# Side-chain requirements at a nanobody–ferredoxin interface

The starting design was a 123-residue nanobody that lay against a ferredoxin from an unclassified Streptomyces, using its framework, CDR2 and CDR3.

Target sequence: MVWQVSVDRKLCLGSGICAALAPELFEMSEERSRVRHGETAPDETVLDAAESCPALAISVKDGTRTVGPRP

Starting nanobody: QVQLVESGGGLAKPGGSLRLSCVATGTLSNVKAKGWYRQAPGKDRELVAEIFSDGIIKYADSVKGRFTISRDDAKNAVYLQMSDLKSEDTAVYYCNIISRNPPGGHYRPTNYWGQGTRVTVSS

Here is the predicted structure of the unmutated complex.
Amino acid sequence: MVWQVSVDRKLCLGSGICAALAPELFEMSEERSRVRHGETAPDETVLDAAESCPALAISVKDGTRTVGPRP
Amino acid sequence: QVQLVESGGGLAKPGGSLRLSCVATGTLSNVKAKGWYRQAPGKDRELVAEIFSDGIIKYADSVKGRFTISRDDAKNAVYLQMSDLKSEDTAVYYCNIISRNPPGGHYRPTNYWGQGTRVTVSS
């Protein structure tokens, strides 16, 4: 099972909380978040990053199903 | 419920100083970060400064050396000391606190935002 992770850089406010929580998946580039790899094994840490984002700019999907941020 | 109360904005001259304060009402748990963002007229909101729970501090390049973020955990407060103010610092400044709220059995992060405080820098 593989989750797809993306960042809408237009929404990103440059917080860096995602890179702080999940440094193996997110990095800061030009003061905005960027995904190092677009895929990851299911992991609570990536949901934590998506839900902590002040702009909610991070999306986590399993195929067509949205996994995070959770409502 | 938690509300963020911002203060300290106003009018300043170039080269001047202002100190912004943000105090949370109510109870915060598991605070992950506190920060300041700003939105200038016609522009997107942008990070100014952020302090993470482990004490690491991040500043926007445009304010490094001029602004200092600090916190008072006993008061659930975060501050922004602004020095050497410039016209490009004119914006509405917003306080943000990221907290992991335990109620309801779900430890999900919550972003709290203040209503904003206006800072105007003009000669």

Residues are numbered sequentially along each chain, not by an antibody scheme. All structures and outcomes here are unverified predictions from a structural model, not measurements.

The binder's framework residues Y37, R45, L47 and W113 gathered around target L13. In CDR2, E50 and K58 hydrogen-bonded to the target's G14–S15 loop, while F52 rested on target G16 and I17. CDR3 covered the target's helical D48, E51 and S52, the adjoining C53 and P54, and the C-terminal R70 and P71. In each round, a script edited the best design so far, here called the parent.

## CDR2 and CDR3 at the target's loops and helices

In round 1, F52E/N111S probably left the binder holding the target far less tightly. In the parent, F52 covered target G16 and I17, and N111 hydrogen-bonded to the backbone of target S52 and C53. The variant could not be placed reliably. A carboxylate on a nonpolar patch and a shorter hydrogen-bonding side chain are both plausible liabilities, but their effects could not be separated.

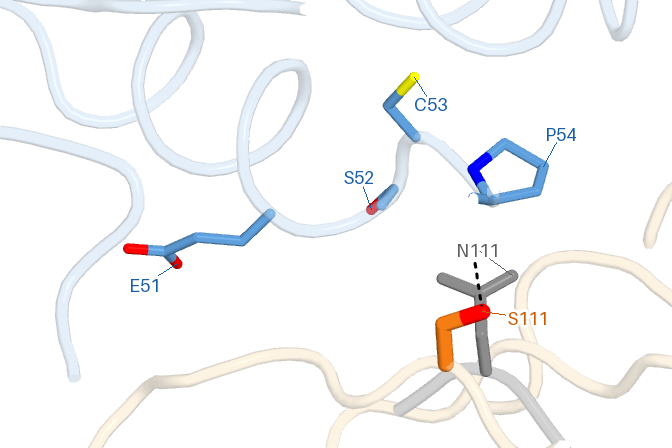
N111S near target S52, C53 and P54, with the old side chain in gray, the new one in orange and target residues in blue. Only one of the repeated predictions is pictured each time, with dashes for its possible hydrogen bonds; the text follows the consensus of the predictions, so the two can differ.

Introduced in round 2, R108S/N111A produced a predicted loss of binding. Binder R108 had lain against target R70 and hydrogen-bonded to the backbone of P71, whereas serine only grazed P71. A111 still touched target P54 but could not form the asparagine's hydrogen bonds, and binder P109 lost contact with target E51 and S52. Either edit may have loosened CDR3.

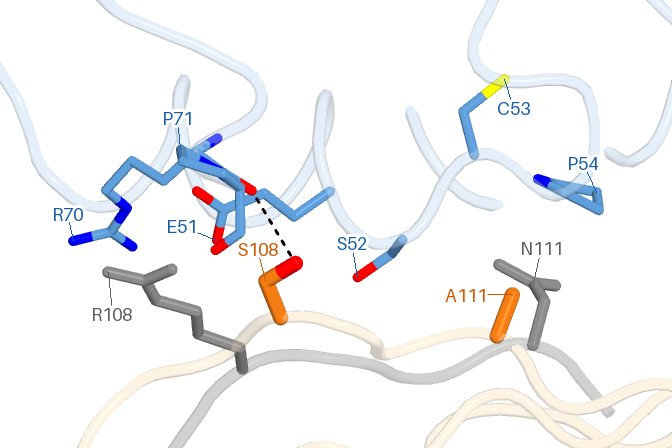
R108S/N111A with target S52, C53, P54, R70 and P71.

F52W, in round 3, was predicted to make a much poorer binder. No dependable pose replaced the phenylalanine's contact with target G16 and I17. Aromatic character was apparently not enough, and the larger indole may not have fitted.

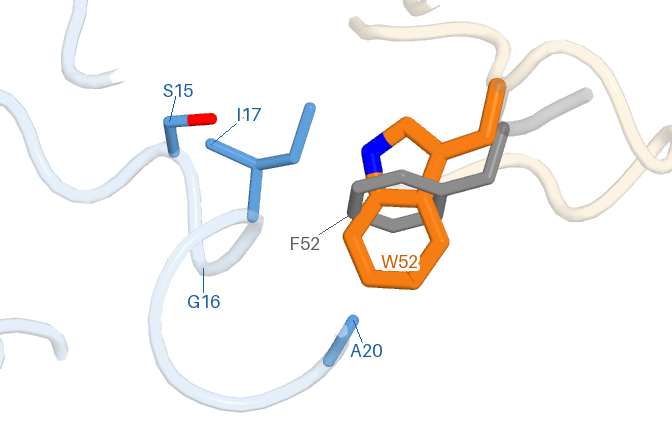
F52W beside target G16 and I17.

With F52M in round 4, engagement of the target was likely impaired. Methionine kept the contact with target I17 but lost G16, suggesting that a flexible chain only partly replaced the flat ring lying over the glycine.

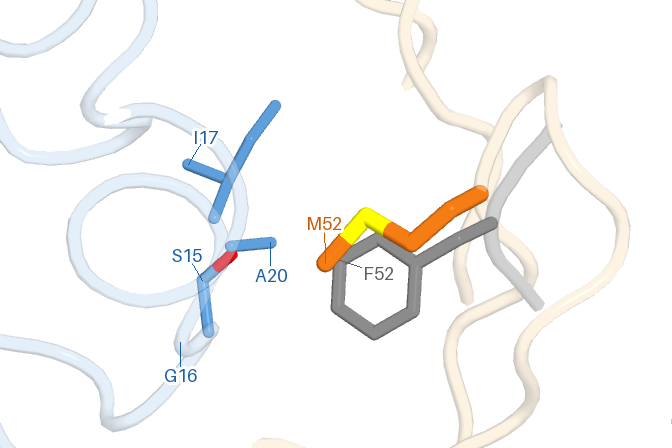
F52M beside target G16 and I17.

Round 5 tested K58R/P103R, and the better predicted binder was the variant, which became the parent. Binder K58 had hydrogen-bonded to the backbone of target G14. Arginine, with its broad guanidinium group, also bonded to the S15 backbone and packed against target M28. Binder D61 gained packing and a backbone hydrogen bond with target E31, although N111 lost its bond to target C53. Position 103, in CDR3, made no persistent contact before or after. The contacts pointed to R58, but the edits were not tested apart.

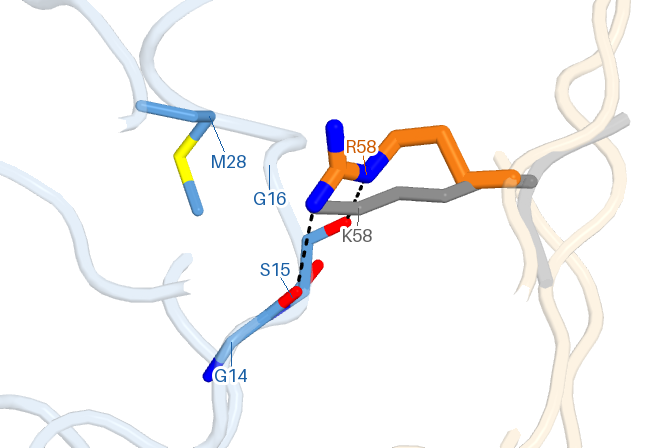
K58R with target G14, S15 and M28.

All told, the P109V variant of round 6 was expected to bind far more weakly. The proline had sat against target E51 and S52, and with valine the model found no convincing arrangement. Proline restricts the backbone, so it may have shaped CDR3 as well as supplying contact.

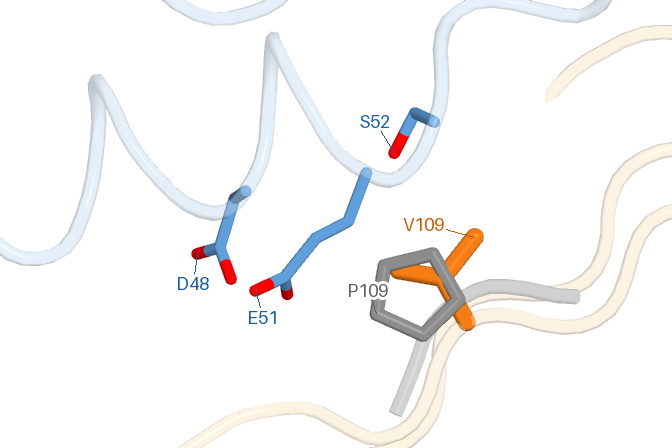
P109V near target D48, E51 and S52.

In round 7, R108Y probably loosened binding greatly. In this parent, the arginine formed a salt bridge with target E51 in addition to its contacts with R70 and P71. Tyrosine merely brushed R70, and binder R45 lost target L13. The arginine's reach and polar bonds seemed to outweigh any repulsion from the like-charged R70.

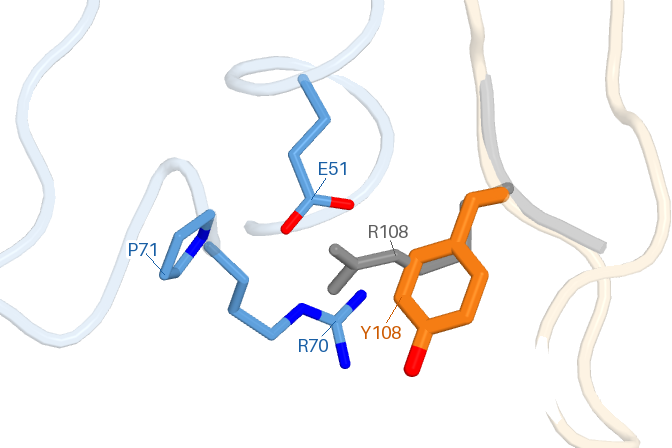
R108Y with target E51, R70 and P71.

F52T, introduced in round 8, brought a large predicted loss of binding. The parent's ring covered target G16, I17 and A20, while the variant had no reliable pose. A short, branched, polar side chain presumably could not span that surface.

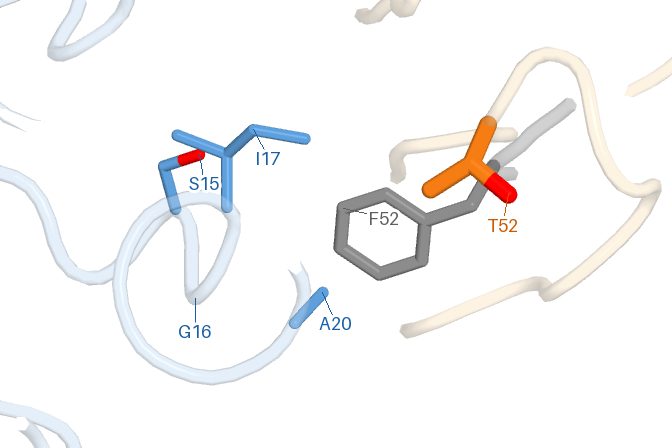
F52T beside target G16, I17 and A20.

Round 9 combined R58K/I98P and was predicted to give a poorer binder. Lysine kept the hydrogen bonds to target G14 and S15 but lost M28. In CDR3, I98 had packed against target I17, S52 and P54, of which proline retained only S52. Binder R45 and L47 also lost their hold on the target's L13 loop, while binder K32 met target I17 and L21. The binder appeared to have shifted, though neither edit could be singled out.

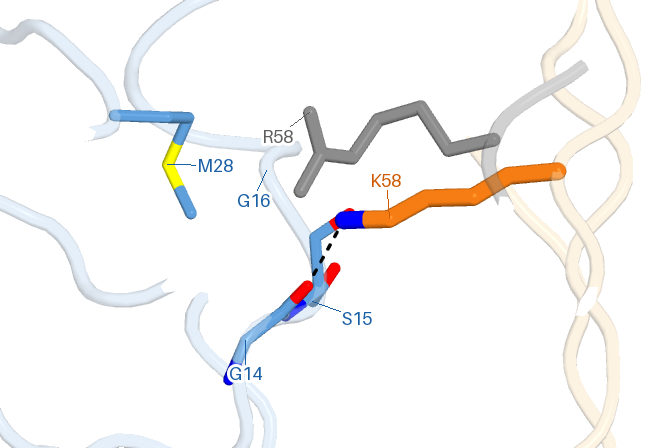
R58K with target G14, S15 and M28.

When the binder took on R58P in round 10, its engagement was likely much impaired. The hydrogen bonds to the target backbone and the M28 packing gave way to a faint contact with S15. Proline has no hydrogen-bond donor and may also have distorted the binder's backbone.

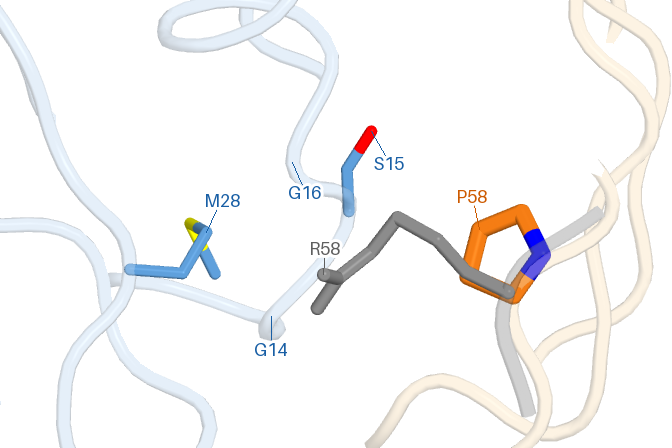
R58P with target G14, S15 and M28.

## CDR1 and its neighbours around target I17

Of the parent and the K32L variant of round 11, the model favored the variant, which was carried forward. The CDR1 lysine had only grazed target I17. Leucine lightly touched both I17 and L21, and binder P109 gained contact with target D48. Removing a charge beside these nonpolar helix residues may have helped, although such light contacts explain little.

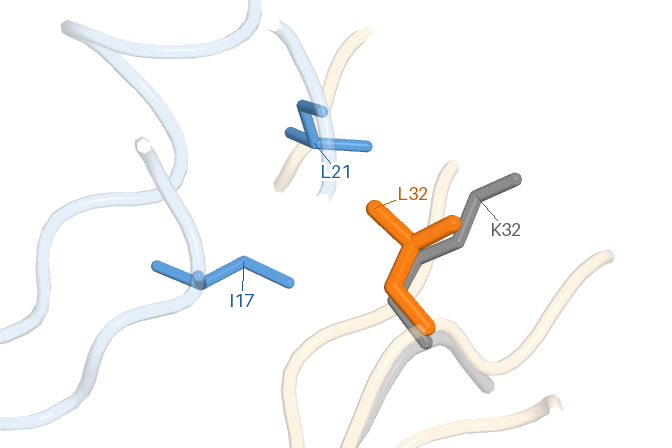
K32L beside target I17 and L21.

Overall, the R108S/P109A variant of round 12 was computed to bind far more weakly. S108 gave up target R70 and P71 and scarcely reached E51. A109 kept target S52 but lost D48 and E51. Both edits thinned the same stretch of CDR3 contact, and their shares were unresolved.

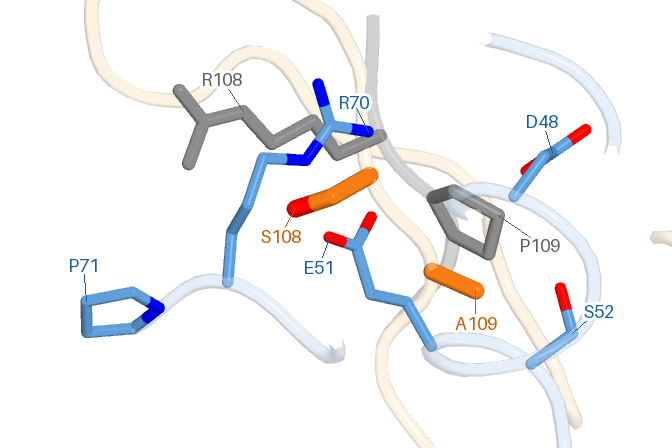
R108S/P109A with target D48, E51, S52, R70 and P71.

In round 13, L32I/R108S probably left the binder much less tightly bound. Isoleucine packed against target I17 but no longer touched L21, and serine again lost the target's C-terminus. Binder F52 also lost target G16, and P109 lost D48. With R108S present, the cost of isoleucine itself remained uncertain.

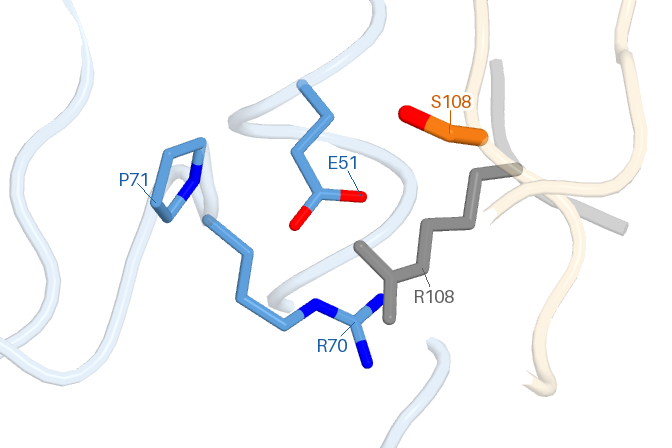
R108S with target E51, R70 and P71.

The L32F edit of round 14 produced a large loss in predicted binding. The ring packed more fully against target I17 and L21 than leucine had. However, binder E50 lost its hydrogen bond to target S15, F52 lost target G16, and I98 lost target S52. Despite some new contacts elsewhere, the added bulk seems to have pushed the central interface out of register.

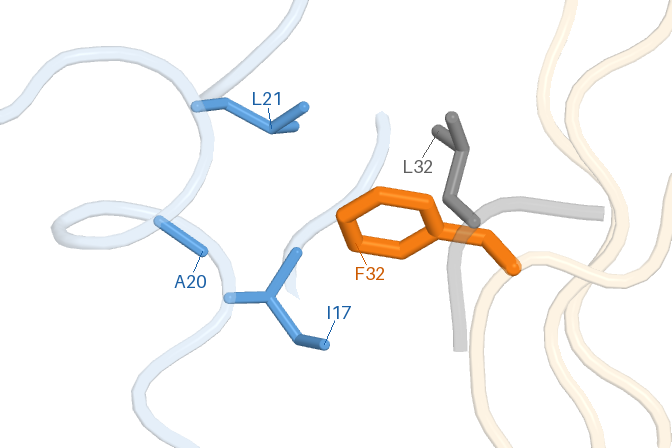
L32F beside target I17, A20 and L21.

F52R, in round 15, was predicted to leave a poorer binder. Arginine abandoned target G16 and I17 and only skimmed A20. Like methionine, it cost less than tryptophan or threonine had, perhaps because a long, flexible chain can adjust, but it did not reproduce the ring's fit.

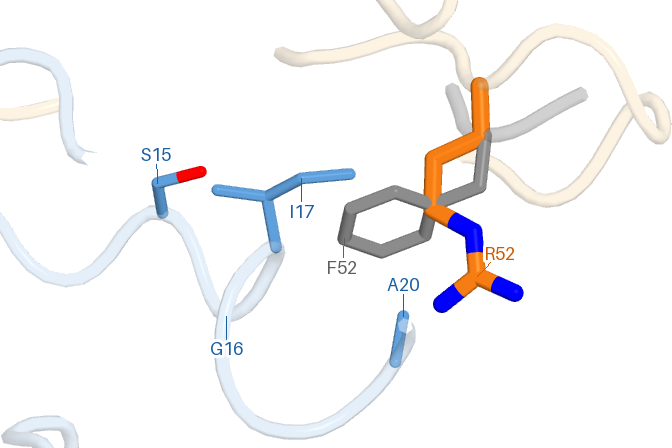
F52R beside target G16, I17 and A20.

With R100G/R108Q in round 16, engagement was likely severely impaired. Glycine removed binder R100's salt bridge with target D48. Q108 packed against target E51 and hydrogen-bonded to the R70 backbone, but lost P71. Stripping positive charge from a loop facing an acidic helix plausibly contributed, though neither edit was isolated.

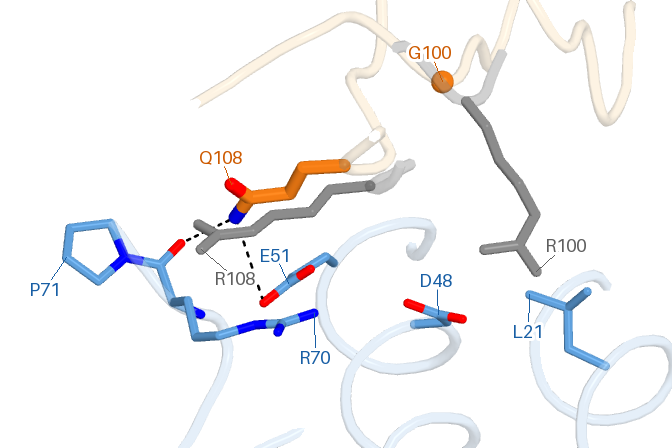
R100G/R108Q with target D48, E51, R70 and P71.

Round 17 tested L32Y, and the better predicted binder was the parent, by a wide margin. Tyrosine packed against target I17 and L21, but binder E50, F52 and I98 lost the same contacts as with phenylalanine. The repetition suggested that ring bulk was responsible, more than the hydroxyl.

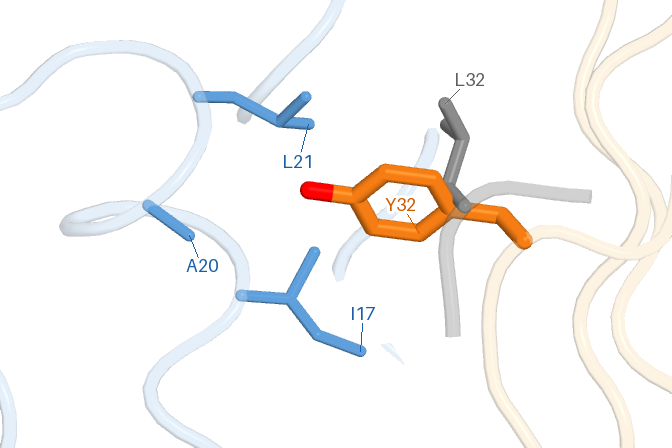
L32Y beside target I17, A20 and L21.

On balance, the S29F variant of round 18 was expected to bind more strongly, and it was kept. Neither residue at this CDR1 position made lasting contact with the target. The change appeared in CDR3, where R103 now hydrogen-bonded to the backbone of target R70 and P71. An indirect effect on loop conformation is possible, but the contacts did not show how it would arise.

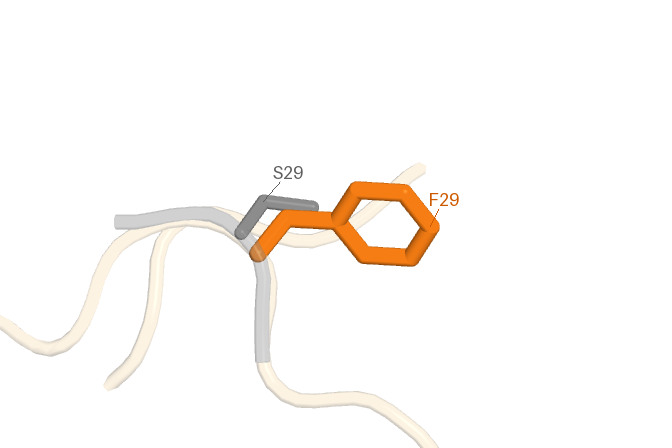
S29F, with no target residue near enough to be drawn.

## The interface as a whole

The best design carried S29F/K32L/K58R/P103R. It had a confidently modelled interface and was predicted to bind far better than the starting design.

Final nanobody: QVQLVESGGGLAKPGGSLRLSCVATGTLFNVLAKGWYRQAPGKDRELVAEIFSDGIIRYADSVKGRFTISRDDAKNAVYLQMSDLKSEDTAVYYCNIISRNPRGGHYRPTNYWGQGTRVTVSS

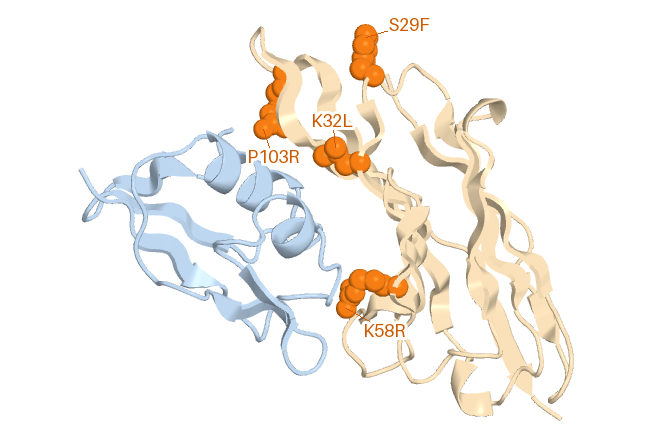
The final complex, with the target in pale blue, the binder in pale orange and side chains that differ from the start as orange spheres.

Along the target's L13–I17 stretch, the predictions favored phenylalanine at binder position 52 and a long hydrogen-bond donor at 58, where the best design had arginine. At 32 they favored leucine, lightly touching target I17 and L21. The framework contacts with target L13 and the E50 bond to target S15 persisted in the best design but were never edited directly.

Across the target's acidic helix and C-terminus, the predictions favored keeping R108 and P109. Binder I98 for nonpolar packing, R100 for its salt bridge to target D48 and N111 for backbone hydrogen bonds also appeared useful, although each was changed only alongside another edit. In the best design, which had phenylalanine at 29 away from the target, R103 added a salt bridge to target E51.

The predictions argued against every tested replacement of F52, aromatic rings at 32, proline at 58, valine at 109 and the loss of arginine at 108. They favored side chains that added contact while leaving the surrounding interface in place.